The target is the nitrogen fixation protein NifX from Caenispirillum bisanense.

Target sequence: MKIALATQDCTRVDAHFGWAAHFMLYDVTPDGARFLRLVRFRGPLAADGDASKLAPKLRALRGCRLVLASAVGLEARAHLRRMDVEPVTALAGAPVDAALGALRDTLRRRPPPWLRRALQSERRRPPP

Starting minibinder sequence: EEEEGEEEEEIDLSDADPELNEEFNEIMEEWSKFFRKKRKKAIKKAKEEGDKELARKVEKRFRKLNLKVIEALVDIFRKIARRRRRRRR

Structure prediction before any mutation:
């Protein structure tokens, strides 16, 4: 399962989705977390109302099922839903390796409803 | 390489050969564990000296260091992956 972590400096899941300086992308399985790529975002970080700032972030999430962030605005949530990307804030502030570990443990045991829904939506919604 | 890709610069290692990708992920995992331990230790030391502002400053410097290390590792492994592709005929 491919996921993205919204982070300011690759240390914690501490970025608001719209203001993230970096996305770290991983393929998470019960057996481990495999780093896929680092996406860097530069330029002025517009917090509100600028759709041009969301497009690069939404484009970076192609193939992802989850995005972990400290917060996600209503407009961003609507775009993410159309892409079948579940926004998750439950791990806000967690160190990156701790957040990856929590996802791995959840996949091994009993996925919560939000994760189970994300995994099922991948099967129910046809790819574009 | 100009700055035109900086707003969404993507450093992709998913297509690197399997051995190179495994080496990268191993180093990243070891770095994350090492960094977390050292950062906690330094912050605890700063707090024991009774200075909360020093602890905040130490954490900020450690986070900048972590970012620089991660970017360097990703850039280095990307360059290795490109060189291996160019040698392949």
């Amino acid at each position: 399962m491919k996921i993205a972590l919204a982070t300011q400096d690759c240390t914690r899941v501490d970025a608001h989705f719209g203001w993230a300086a970096h996305f770290m992308l991983y393929d998470v399985t019960p057996d481990g977390a495999r780093f896929l790529r680092l996406v860097r975002f530069r330029g002025p970080l517009a917090a509100d109302g600028d759709a041009s700032k969301l497009a690069p972030k939404l484009r970076a999430l192609r193939g992802c099922r989850l995005v972990l962030a400290s917060a996600v605005g209503l407009e961003a949530r609507a775009h993410l839903r159309r892409m079948d990307v579940e926004p998750v804030t439950a791990l806000a502030g967690a160190p990156v390796d701790a957040a990856l570990g929590a996802l791995r443990d959840t996949l091994r045991r009993r996925p919560p409803p939000w994760l189970r829904r994300a995994l099922q939506s991948e099967r129910r919604r046809p790819p574009p | 390489e100009e700055e035109e890709g900086e707003e969404e610069e993507e450093i992709d290692l998913s297509d690197a050969d399997p051995e190179l990708n495994e080496e990268f992920n191993e180093i990243m995992e070891e770095w994350s564990k090492f960094f977390r331990k050292k950062r906690k230790k330094a912050i605890k030391k700063a707090k024991e000296e009774g200075d909360k502002e020093l602890a905040r400053k130490v954490e900020k410097r450690f986070r900048k260091l972590n970012l620089k290390v991660i970017e360097a590792l990703v850039d280095i492994f990307r360059k290795i992956a490109r060189r291996r592709r160019r040698r392949r005929r």

All structures and changes in binding described here are computed predictions, not laboratory measurements.

## Trial 1: p.Asn66Val

The grip of the p.Asn66Val variant on the target is predicted to loosen greatly. Asn66, in the binder's second helix, hydrogen-bonds to the target's Thr11 and the backbone of its Cys10. Valine's side chain can form neither bond, which may explain why the variant cannot be placed reliably on the target. The starting design is retained.

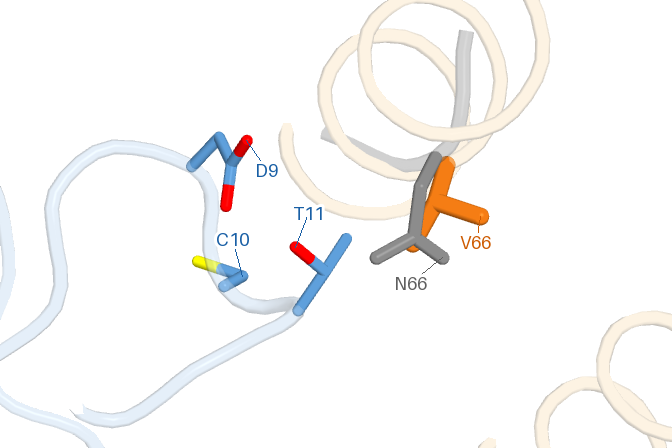
The p.Asn66Val site near target Asp9, Cys10 and Thr11, with the old side chain gray, the new one orange and target residues blue. Here and below, any dashes link polar atoms that lie close in one sampled model; the discussion ignores those that don't recur across predictions.

## Trial 2: p.Phe24Ile

For p.Phe24Ile, predicted binding is level with the starting design. Phe24, in the binder's first helix, rests against the target's Phe35, which the smaller isoleucine only grazes. Salt bridges appear elsewhere, from binder Glu7 to target Arg59 and binder Asp12 to target Lys2. Either these compensate or the aromatic contact contributes little. The mutation is not kept.

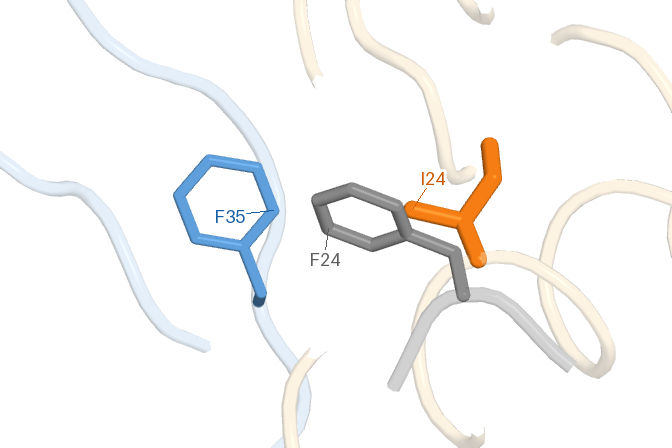
The p.Phe24Ile site beside target Phe35.

## Trial 3: p.Glu10Val

Under p.Glu10Val, the interface is predicted to become stronger. Position 10 lies in the binder strand that pairs with a target strand. Glutamate forms a salt bridge with target Arg37 and touches Val39, whereas valine lies against both. Branched at its beta carbon, valine favors strand geometry and may steady the pairing. Consistent with this, binder Ser14 gains a backbone hydrogen bond to target Arg34, although the first helix loses some packing. This variant becomes the best design so far.

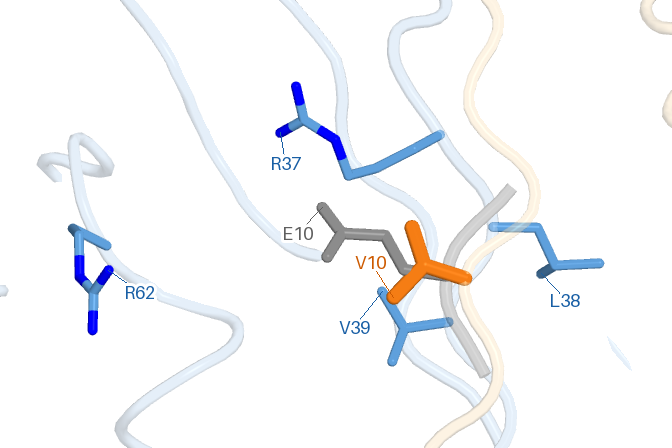
The p.Glu10Val site with target Arg37, Leu38, Val39 and Arg62.

## Trial 4: p.Val10Met/p.Phe35Ser

If we introduce p.Val10Met/p.Phe35Ser, we expect much looser binding. Methionine keeps the contact with target Val39 but not Arg37, and the new bond from binder Ser14 disappears. In the first helix, the binder's Phe35 only brushes target Thr11, and serine makes no lasting contact. Poorer strand packing or a less well-filled binder core could be responsible, and both mutations are discarded.

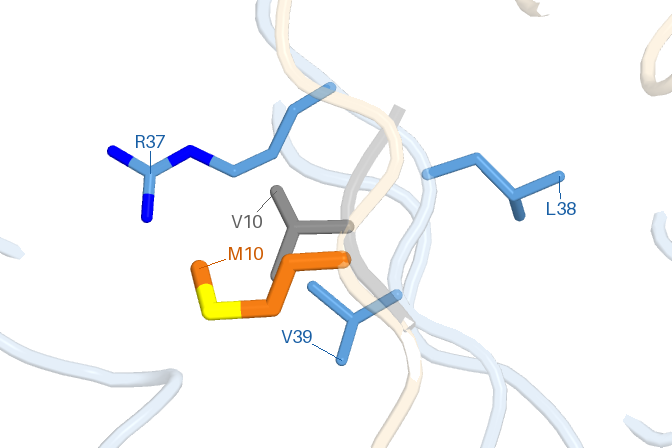
The p.Val10Met site with target Arg37, Leu38 and Val39.

## Trial 5: p.Glu7Gly/p.Glu9Leu

The p.Glu7Gly/p.Glu9Leu variant is modelled as a looser binder than the best design so far. Both positions, at the start of the binder strand, keep their backbone hydrogen bonds, to target Arg42 and Arg40 respectively. Leu9 leans on Arg40 but cannot replace glutamate's salt bridge with Arg42. The lost charge, or the flexibility of glycine, may weaken this end of the strand. Neither mutation is kept.

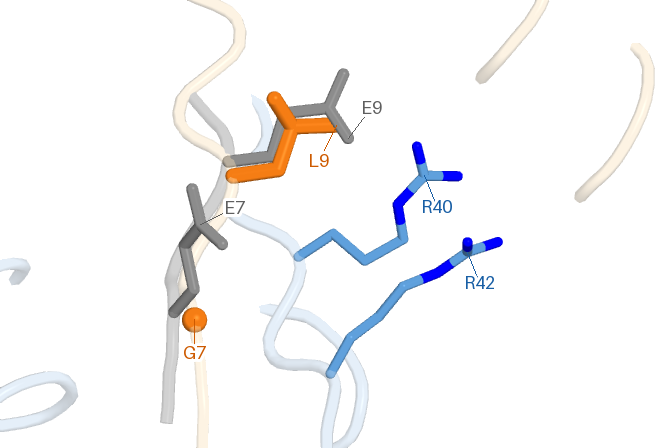
The p.Glu7Gly and p.Glu9Leu sites with target Arg40 and Arg42.

## Trial 6: p.Glu7Tyr/p.Asn66Tyr

With p.Glu7Tyr/p.Asn66Tyr, the predicted grip loosens sharply. No dependable bound arrangement emerges, so new contacts cannot be read. Previously, binder Glu7 bonded through its backbone to target Arg42, and binder Asn66 to target Cys10 and Thr11. This repeated loss on replacing Asn66 suggests a need for a compact polar side chain, though Tyr7 may share the blame. The pair is set aside.

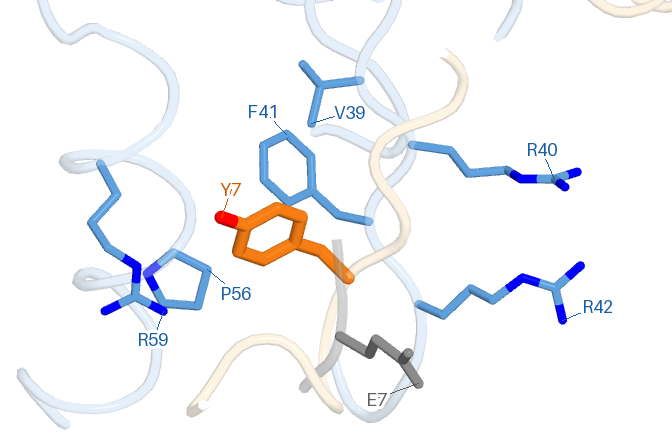
The p.Glu7Tyr site near target Val39 to Arg42, Pro56 and Arg59.

## Trial 7: p.Asn25Trp/p.Arg36Ser

For p.Asn25Trp/p.Arg36Ser, the computed result is a large loss relative to the best design so far. In the binder's first helix, Asn25 hydrogen-bonds to the backbone of target Phe35, and Arg36 pairs with target Asp97. Tryptophan may be too bulky, and serine cannot form a salt bridge, but the variant's position is too uncertain to confirm either explanation. Neither mutation is retained.

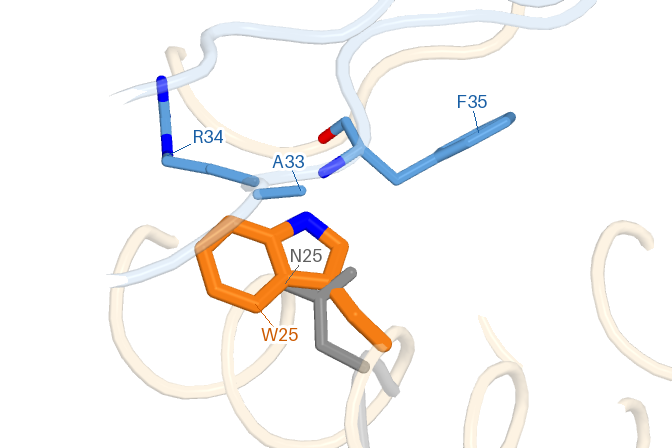
The p.Asn25Trp variant laid onto the earlier design's pose, with target Ala33, Arg34 and Phe35.

## Trial 8: p.Asn25Met/p.Glu29Ser/p.Ile70Val

Under p.Asn25Met/p.Glu29Ser/p.Ile70Val, the modelled interface strengthens. Met25 trades asparagine's hydrogen bond for packing against target Tyr26, Ala33 and Phe35, a largely nonpolar patch that plausibly suits a flexible hydrophobic side chain. Glu29 had no steady contact, while Ser29 just reaches target Asp97 and removes a negative charge near it. Val70, in the second helix, touches target Cys10 as isoleucine did. Elsewhere, binder Asn66 exchanges its bond to target Thr11 for one to the Asp9 backbone. The mutations share the credit, and all enter the best design so far.

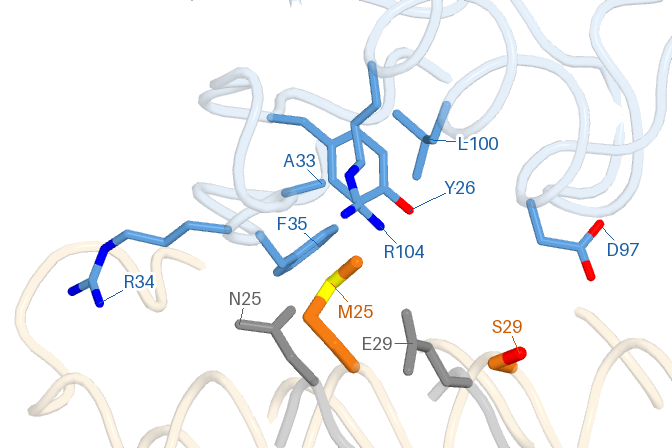
The p.Asn25Met and p.Glu29Ser sites with target Tyr26, Ala33, Arg34, Phe35, Asp97, Leu100 and Arg104.

## Trial 9: p.Asn21His/p.Met25Asn/p.Val70Ile

Introducing p.Asn21His/p.Met25Asn/p.Val70Ile is expected to give looser binding. In the first helix, His21 preserves asparagine's contact with target Arg34 and its bond to the target's Phe35 backbone. Ile70 still touches target Cys10. The clearest difference is that Asn25 abandons target Tyr26 and Ala33 and scarcely meets Phe35. This points to the value of Met25 without isolating it, and the mutations are dropped.

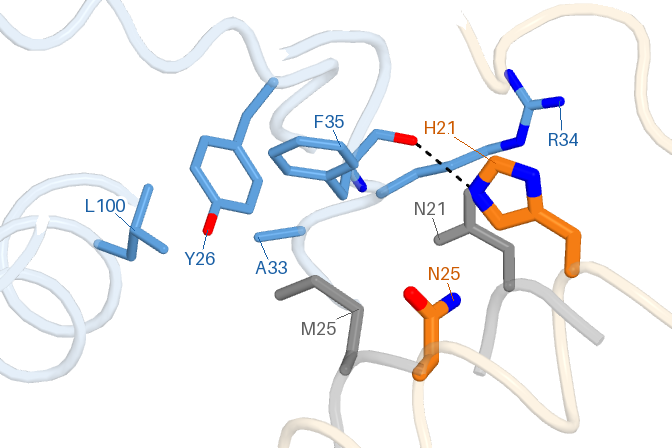
The p.Asn21His and p.Met25Asn sites with target Tyr26, Ala33, Arg34, Phe35 and Leu100.

## Trial 10: p.Ala16Ser/p.Glu71Asp

The p.Ala16Ser/p.Glu71Asp variant is predicted to bind more loosely than the best design so far. Loop residue 16 keeps its backbone bond to target Arg34, and residue 71, in the second helix, keeps its salt bridge with target Arg40. Binder Glu9 no longer rests on target Arg42, but the contacts otherwise leave the loss unexplained. Neither mutation is carried forward.

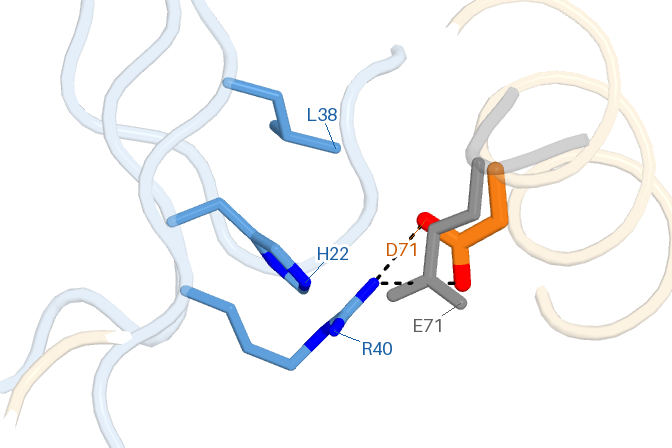
The p.Glu71Asp site with target His22, Leu38 and Arg40.

## Trial 11: p.Leu13Trp/p.Ser32Arg

The computed grip of p.Leu13Trp/p.Ser32Arg on the target weakens greatly. Just beyond the binder strand, Trp13 retains leucine's contact with target Phe35 and backbone bond to target Leu36. In the first helix, Ser32 had no steady contact, whereas Arg32 hydrogen-bonds to target Tyr26 and the Cys10 backbone, touches Val96 and pairs with Asp97. These additions do not explain the loss, although either larger side chain might strain the fit. Both are discarded.

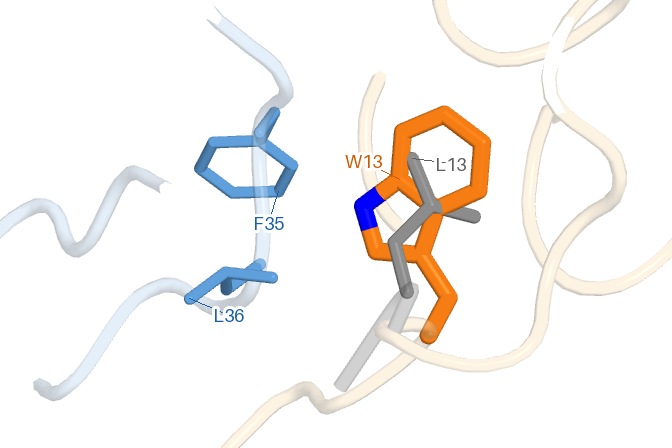
The p.Leu13Trp site with target Phe35 and Leu36.

## Trial 12: p.Ile11Met/p.Phe35Met

For p.Ile11Met/p.Phe35Met, predicted binding shows a gain over the best design so far. Strand residue 11 keeps its backbone bond to target Leu38, and the longer methionine now also lies against that leucine. Binder Met35 gives up phenylalanine's contact with target Thr11, so that contact appears dispensable. Binder Ser14 gains a hydrogen bond to target Arg37, and binder Asn66 regains one to the target's Cys10 backbone. The added hydrophobic packing is a plausible cause, though not an isolated one. Both mutations are carried forward.

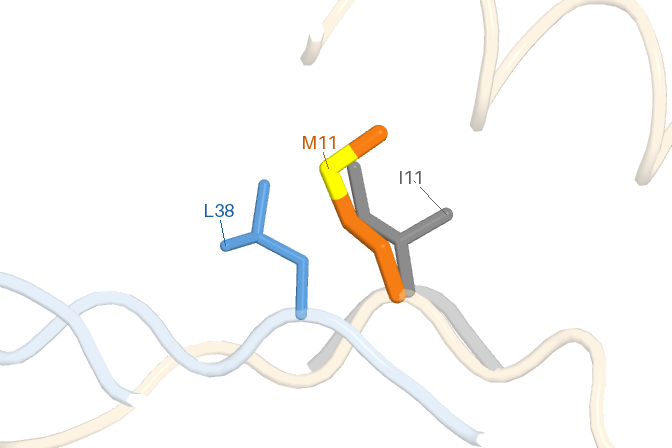
The p.Ile11Met site beside target Leu38.

## Trial 13: p.Glu9Phe/p.Phe24Tyr

Under p.Glu9Phe/p.Phe24Tyr, the interface is expected to weaken. Phe9 keeps the backbone bond and packing with target Arg40 but forfeits the salt bridge. Tyr24 meets target Phe35 as phenylalanine did. Together with the Leu9 variant, this suggests that the nearby target arginines favor an acidic residue at position 9, although neither mutation there is tested alone. The pair is not kept.

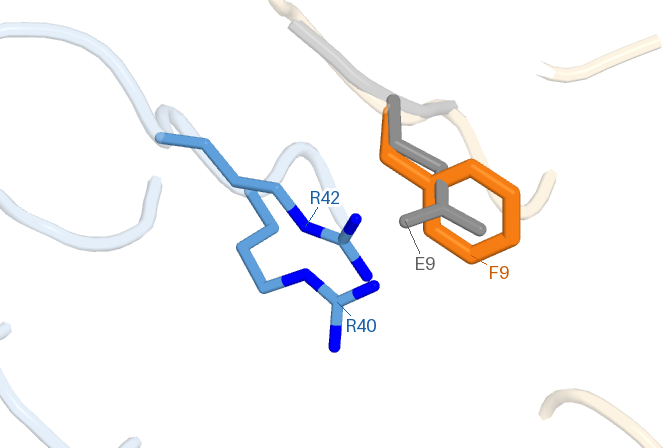
The p.Glu9Phe site with target Arg40 and Arg42.

## Trial 14: p.Leu67Val

If we introduce p.Leu67Val, predicted binding holds steady. In the second helix, valine touches target Asp9 and His22 just as leucine does, so a smaller hydrophobic residue seems sufficient. Binder Glu71 gains a hydrogen bond to target His22, while binder Arg63 loses its salt bridge with target Asp14 and binder Asn66 its bond to target Thr11. These shifts may cancel, and Leu67 stays.

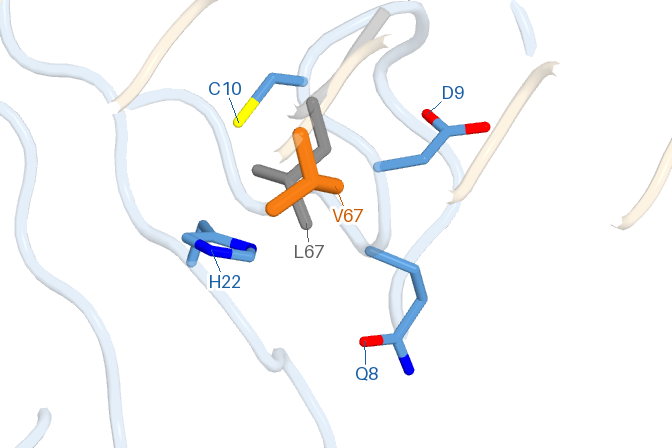
The p.Leu67Val site with target Gln8, Asp9, Cys10 and His22.

## Trial 15: p.Glu8Asp/p.Ser32Tyr/p.Leu67Asn

The p.Glu8Asp/p.Ser32Tyr/p.Leu67Asn variant is modelled as a far looser binder than the best design so far. In the binder strand, Glu8 lies across target Val39, Phe41 and Pro56 and pairs with Arg59. The shorter aspartate loses all of this, showing only a backbone bond to target Arg40, and binder Glu7 releases target Arg42. Asn67 keeps target Asp9 but loses His22. Where Ser32 only brushes target Asp97, tyrosine reaches Cys10, Val96 and Asp97, yet added contacts here again accompany a loss. The shortened reach at position 8 is a likely contributor, and none of the mutations is kept.

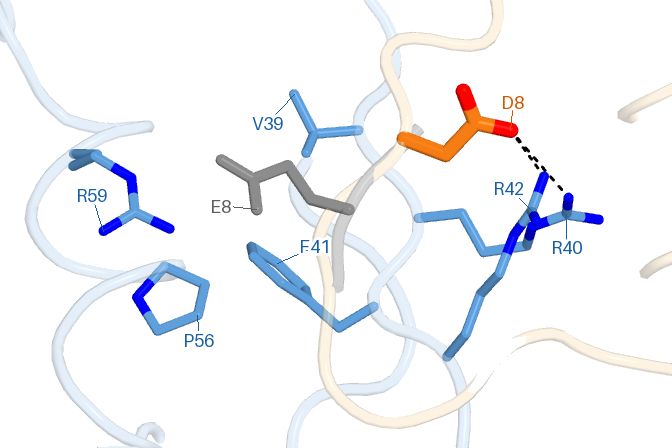
The p.Glu8Asp site with target Val39 to Arg42, Pro56 and Arg59.

## Trial 16: p.Asn21His/p.Met25Asn

With p.Asn21His/p.Met25Asn, the predicted grip loosens. His21 again preserves the contacts of Asn21, while Asn25 replaces methionine's packing on target Tyr26, Ala33, Arg34 and Phe35 with a hydrogen bond to the Ala33 backbone. The loss recurs with Val70 in place, supporting a role for Met25, though His21 may also contribute. Both mutations are dropped.

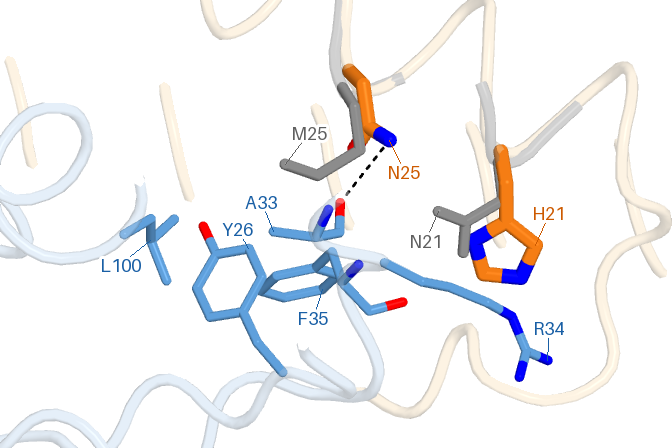
The p.Asn21His and p.Met25Asn sites with target Tyr26, Ala33, Arg34, Phe35 and Leu100.

## What the predictions favor

The best design overall comes from trial 12 and carries p.Glu10Val/p.Ile11Met/p.Asn25Met/p.Glu29Ser/p.Phe35Met/p.Ile70Val. Its interface is modelled with confidence, and it is predicted to bind far better than the starting design.

Final sequence: EEEEGEEEEVMDLSDADPELNEEFMEIMSEWSKFMRKKRKKAIKKAKEEGDKELARKVEKRFRKLNLKVVEALVDIFRKIARRRRRRRR

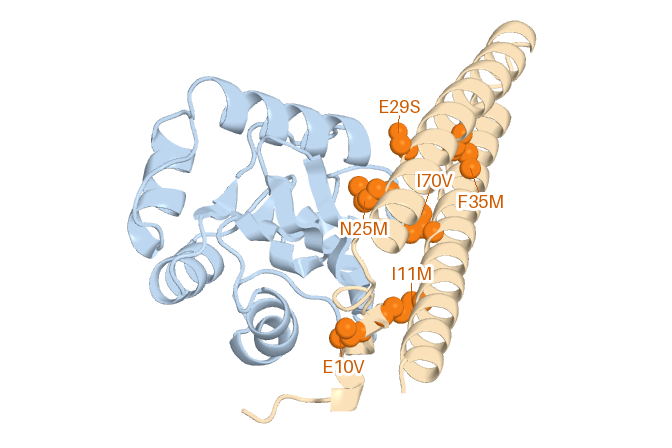
The final complex, with the target pale blue, the binder pale orange and side chains that differ from the start shown as orange spheres.

The predictions favor a binder strand and adjoining loops bonded along target Arg34 to Arg42. Within that strand, they favor glutamates at positions 8 and 9 for the target's arginines, valine at 10 against target Arg37 and Val39, and methionine at 11 against target Leu38. The helices are best served by a flexible hydrophobic residue at 25 for target Tyr26, Ala33 and Phe35, and by asparagine at 66 for the target loop around Cys10. Binder Arg36 and Glu71 supply complementary charges for target Asp97 and Arg40, while positions 24 and 67 tolerate smaller hydrophobic residues.

The predictions disfavor replacing Asn66, shortening Glu8, removing the charge at 9, and placing bulky residues at 13 or 32 or tryptophan at 25. Of these cautions, only the first rests on a mutation tested alone.